# Reshaping a minibinder against an HPt domain

A histidine stands out among the leucines, small polar residues and basic side chains of this site on an HPt domain-containing protein from Gammaproteobacteria. HPt domains use a histidine to relay phosphoryl groups between signalling proteins.

Target sequence: MTENNAAAFDKNAFNTLLGSDDASSLSPLFDRALESLTQFVNADNFDYSQLEFDAHKLKTTCTQLGVKRLANVFLSLEHAAAQGDAARCDALIRMLKSEFAQIQDSLRRHSELLMREAKPSS

Starting minibinder, 71 residues: SEDGGLSDEAVERLLELLKVLLYDAAEAGEENLWKSVEKVKKKIVKNFSEKQQEKIIKKYHKMEKKARAMQ

All structures and binding effects here were predicted by computation, not measured.

In the starting model, the binder's first helix lay against target H56, K57, T60 and R32, and its second against target L18, S25 and L29. Each design was made from the best so far, called the template, and compared with it.

## Design 1: V40H

Binder V40, on the second helix, rested against target L18. Replacing it with histidine was expected to reduce affinity sharply. No reliable binding arrangement emerged, so a poor fit between the polar ring and the leucine could only be inferred.

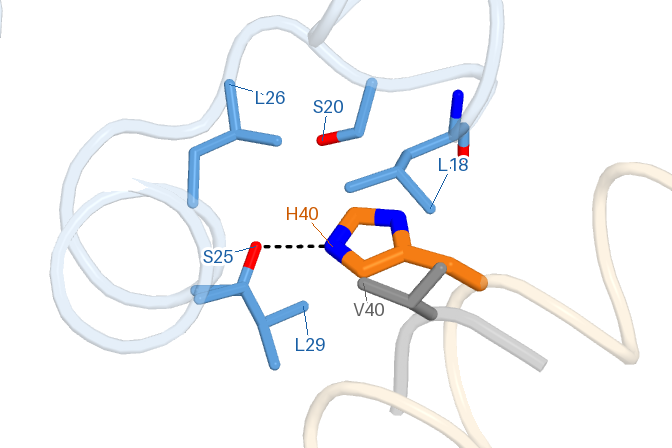
V40H near target L18, S25 and L29, with the old side chain gray, the new one orange and target residues blue. These views use one predicted model apiece and draw its polar contacts as dashes; the text counts only contacts that most of the models share.

## Design 2: A28Q

Glutamine replaced binder A28, which lay against target R32 from the first helix. The result was a large predicted loss. Glutamine still met R32, but binder L33 lost target L29, suggesting that the longer side chain disturbed nearby packing.

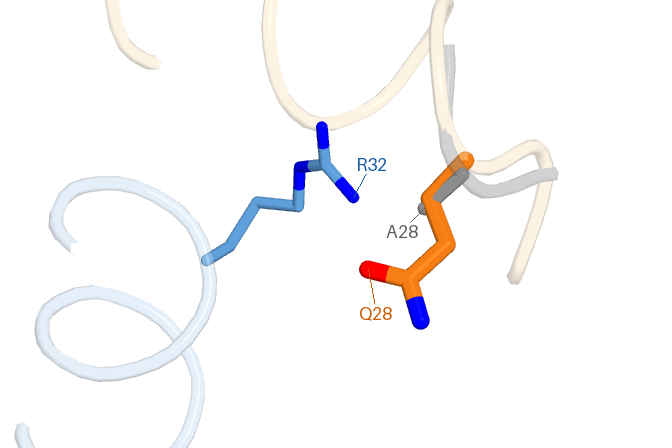
A28Q beside target R32.

## Design 3: V20I

On the first helix, binder V20 touched target K57 and T60. Enlarging it to isoleucine was expected to hurt. Both contacts persisted, and binder E27 gained a hydrogen bond to target S36, so the contacts did not explain the loss.

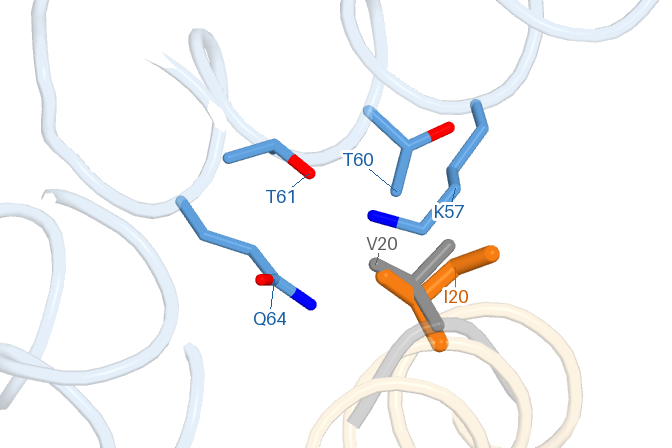
V20I with target K57, T60, T61 and Q64.

## Design 4: D24E

Binder D24, also on the first helix, leaned on target R32 and formed a salt bridge with target K57. Lengthening it to glutamate was predicted to be harmful. Glutamate paired with both basic residues and hydrogen-bonded to target S36, but ordering a longer side chain may have cost more than these contacts returned.

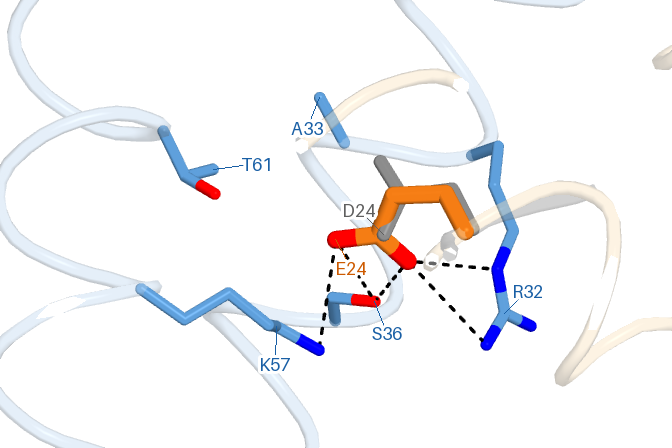
D24E among target R32, S36 and K57.

## Design 5: N47R

Binder N47, on the second helix, had no lasting contact with the target. Arginine here was expected to enhance affinity, and this design became the template. It brushed target T16 and G19, while binder E27 gained a hydrogen bond to target S36. Arginine's reach toward the target loop may have helped, although the contact was faint.

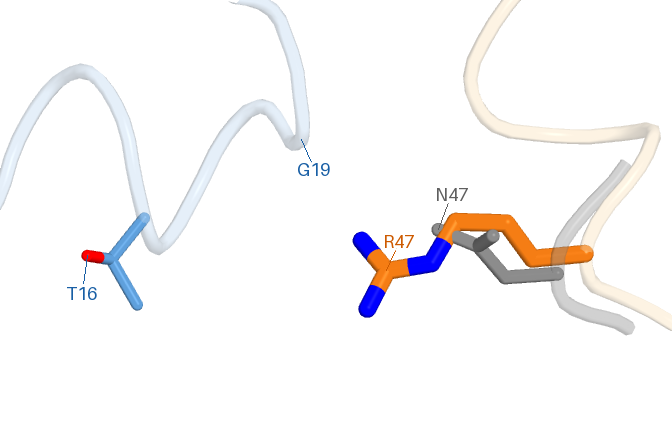
N47R near target T16 and G19.

## Design 6: S36V

Valine replaced binder S36, which sat on the second helix against target S25 and L29. This mutation was expected to reduce affinity. Valine kept only the L29 contact, perhaps because its branched side chain fitted poorly beside the target serine.

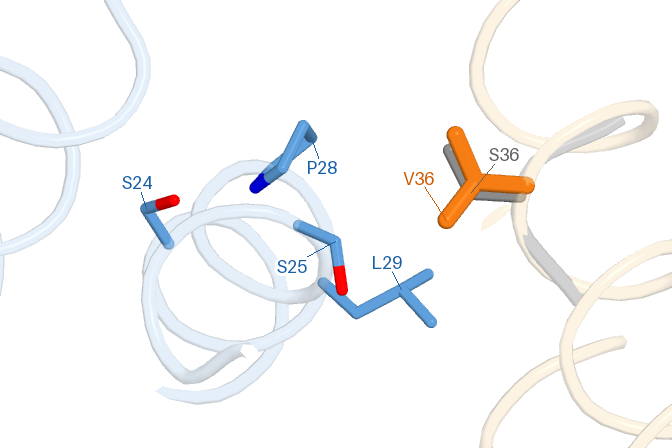
S36V with target S25, P28 and L29.

## Design 7: I44M and R47H

On the second helix, binder I44, which touched target L18, became methionine, and R47, which grazed target T16 and G19, became histidine. The pair was predicted to be very harmful. Methionine met target L18 and G19, and binder L17 gained target L18, but histidine found no stable partner. Losing arginine's reach was a plausible cause, though neither mutation was tested alone.

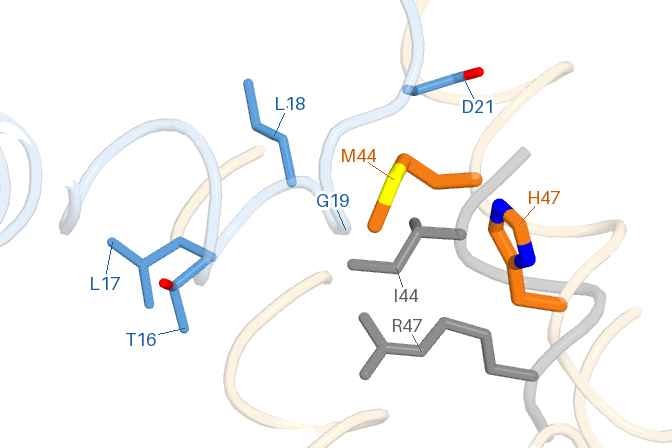
I44M and R47H near target T16, L18 and G19.

## Design 8: V40H

Binder V40, still against target L18, was changed to histidine in the template carrying R47. A large predicted loss followed. Histidine contacted target L18 and L29 and hydrogen-bonded to target S25, but binder L21 lost target L18 and binder S36 lost target S25. The ring apparently made room at its neighbours' expense.

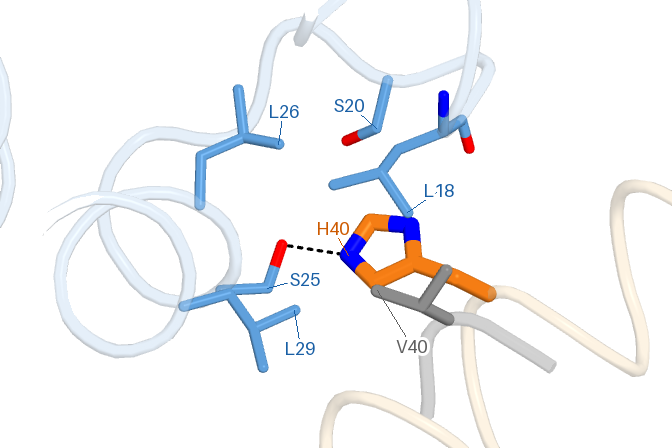
V40H among target L18, S25 and L29.

## Design 9: A28H and V40K

Histidine replaced binder A28, next to target R32, and lysine replaced binder V40, next to target L18. Together they were expected to hurt badly. The complex could not be modelled with confidence. Crowding would fit the earlier results at both positions, but the two effects could not be separated.

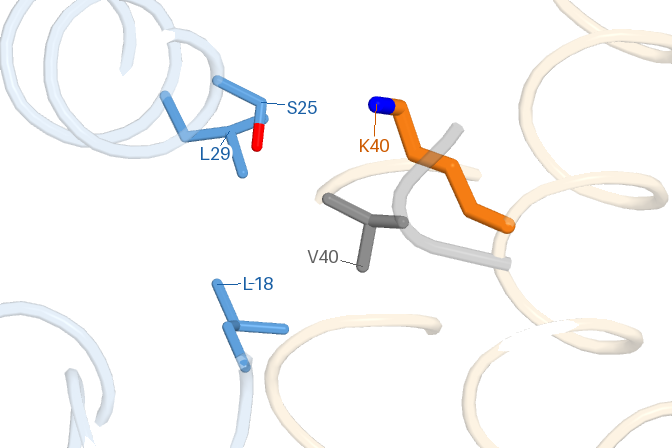
V40K near target L18, S25 and L29.

## Design 10: V37L

Binder V37, on the second helix, only skimmed target L29. Leucine in its place was expected to reduce affinity greatly. No dependable bound structure was obtained; possibly, moving the branch point outward disrupted the fit of this helix.

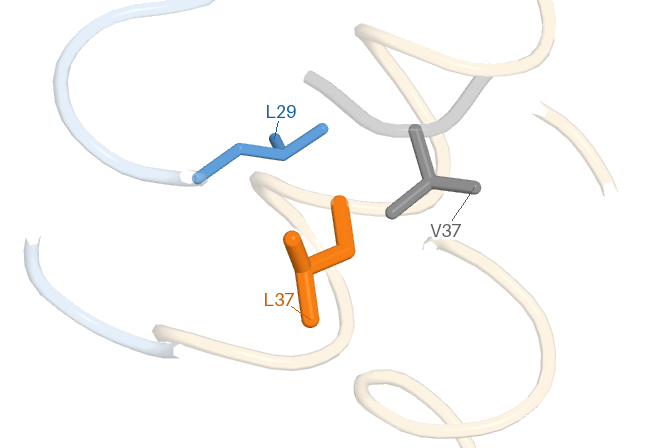
V37L beside target L29.

## Design 11: D24N

Asparagine removed the charge of binder D24, the partner of target R32 and K57. The change was predicted to be harmful. Hydrogen bonds linked it to both residues, but the salt bridge vanished, and target L18 traded contact with binder L21 for binder L17. This basic patch probably preferred a carboxylate.

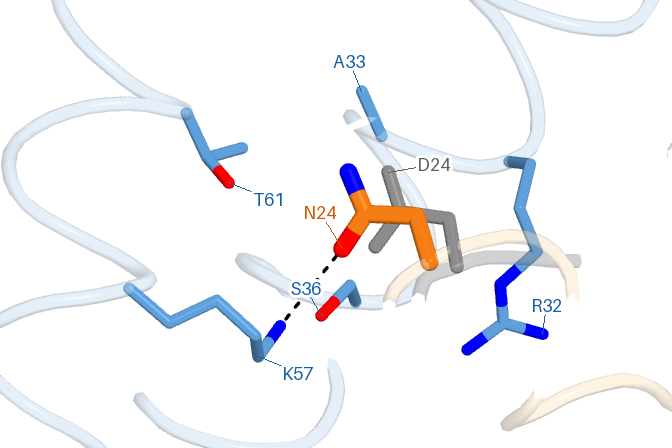
D24N with target R32, S36 and K57.

## Design 12: L17S

Binder L17, on the first helix, lay against target L17 and Q64, with a backbone hydrogen bond to the latter. Changing it to serine brought a predicted gain and was carried forward. The backbone bond survived, while the packing disappeared, as did the bond from binder E27 to target S36. The contacts offered no clear explanation, though serine may have relieved crowding.

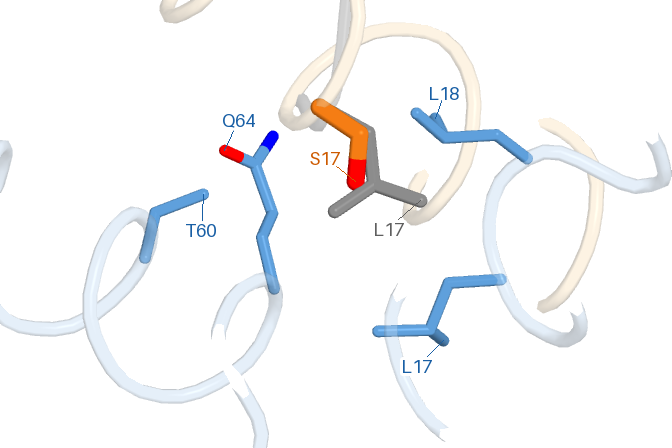
Binder L17S near target L17, L18, T60 and Q64.

## Design 13: L33M

From the second helix, binder L33 nestled against target P28, L29 and R32. Methionine here was expected to hurt. The partners were unchanged, leaving the cause uncertain, though a more flexible side chain can cost more to immobilize.

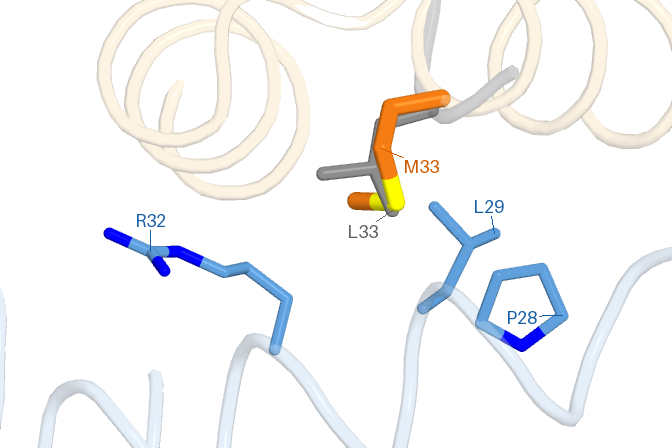
L33M with target P28, L29 and R32.

## Design 14: S36A and I44Q

Binder S36, against target S25 and L29, became alanine, while binder I44, against target L18 and G19, became glutamine. The pair was predicted to be harmless but no improvement, so the template stayed. Alanine kept serine's partners, glutamine touched target L18 and hydrogen-bonded to the backbone of target L17 and L18, and binder Y23 gained target K57. Either both mutations were tolerated or their effects cancelled.

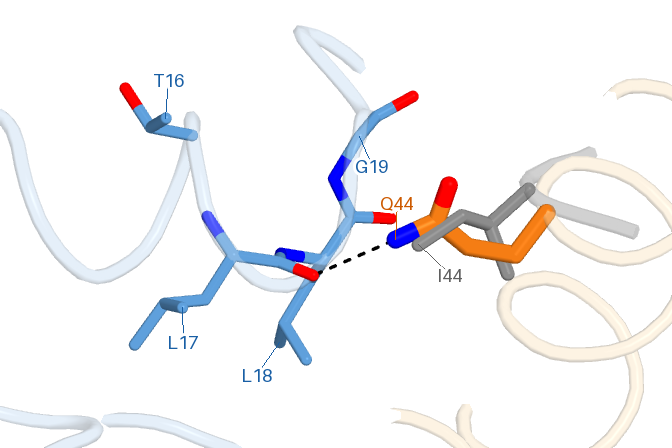
I44Q beside target L17, L18 and G19.

## Design 15: K39N and I44G

On the second helix, binder K39, in glancing contact with target D22 and S25, became asparagine, and binder I44, against target L18 and G19, became glycine. The combination was expected to help and became the template. Asparagine hydrogen-bonded to target S25, while glycine hardly reached the target. Binder L14, L21 and V40 gained contacts with target L18, F14 and S20, respectively. Removing bulk may have let the helices settle closer, but neither mutation could be credited alone.

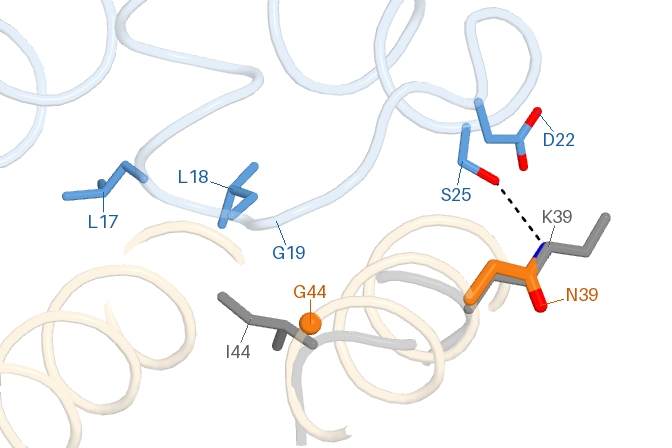
I44G and K39N with target L18, G19, D22 and S25.

## Design 16: D24Q

Glutamine replaced binder D24, which still engaged target R32 and K57. The outcome was a predicted loss. Glutamine instead touched target A33 and hydrogen-bonded to target T61. Binder E27 took over the salt bridge to K57, and binder L21 lost target Q64. Together with D24E and D24N, this suggested that both charge and short length mattered.

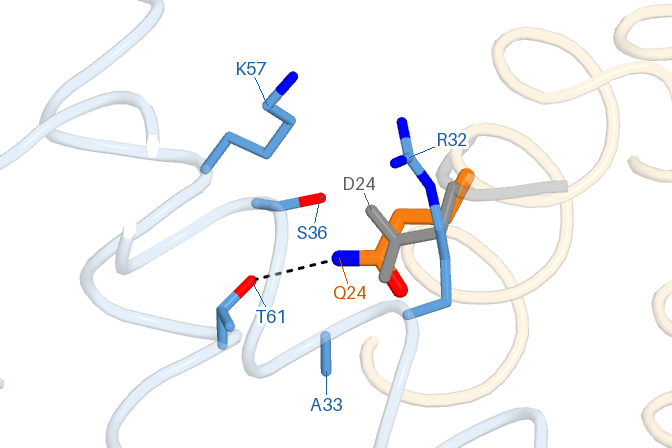
D24Q among target R32, A33, K57 and T61.

## Design 17: V37I and K43N

On the second helix, binder V37, now resting on target L29, became isoleucine, and binder K43, against target S20, became asparagine. Affinity was expected to stay about the same, and the template was retained. Isoleucine kept L29, asparagine only grazed target G19 and S20, and binder D24 gained a hydrogen bond to target S36. Unlike leucine, isoleucine shares valine's branch point, which may have preserved the fit.

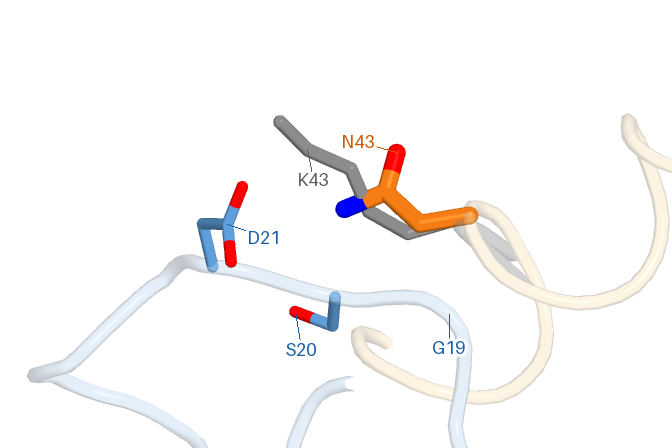
K43N near target G19, S20 and D21.

## The final template: L17S, K39N, I44G and N47R

Design 15 was the best overall, with a confidently modelled interface and a large predicted gain over the start.

Final sequence: SEDGGLSDEAVERLLESLKVLLYDAAEAGEENLWKSVENVKKKGVKRFSEKQQEKIIKKYHKMEKKARAMQ

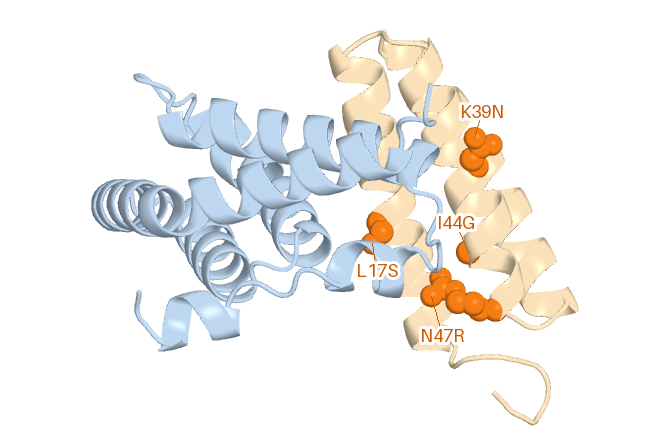
The final complex, with the target pale blue, the binder pale orange and side chains that differ from the start as orange spheres.

## What this target wants from a binder

The predictions favored a compact hydrophobic core: binder L21 against target F14, L18 and L29, and binder V37 and V40 against target L29. Valine was preferred to isoleucine at binder position 20, and leucine to methionine at 33. The target's basic patch was best served by binder D24 paired with K57, with binder E27 and a small A28 beside R32.

Around this core, the predictions favored serine at binder position 17, a small residue at 36, and arginine at 47, which in the final model hydrogen-bonded to the backbone of target T16 and L17. Binder N39 and G44 were favored as a pair.

They disfavored bulky polar residues at binder positions 28 and 40, leucine at 37, valine at 36, and lengthening or neutralizing D24. Added contacts alone were a poor guide to predicted affinity.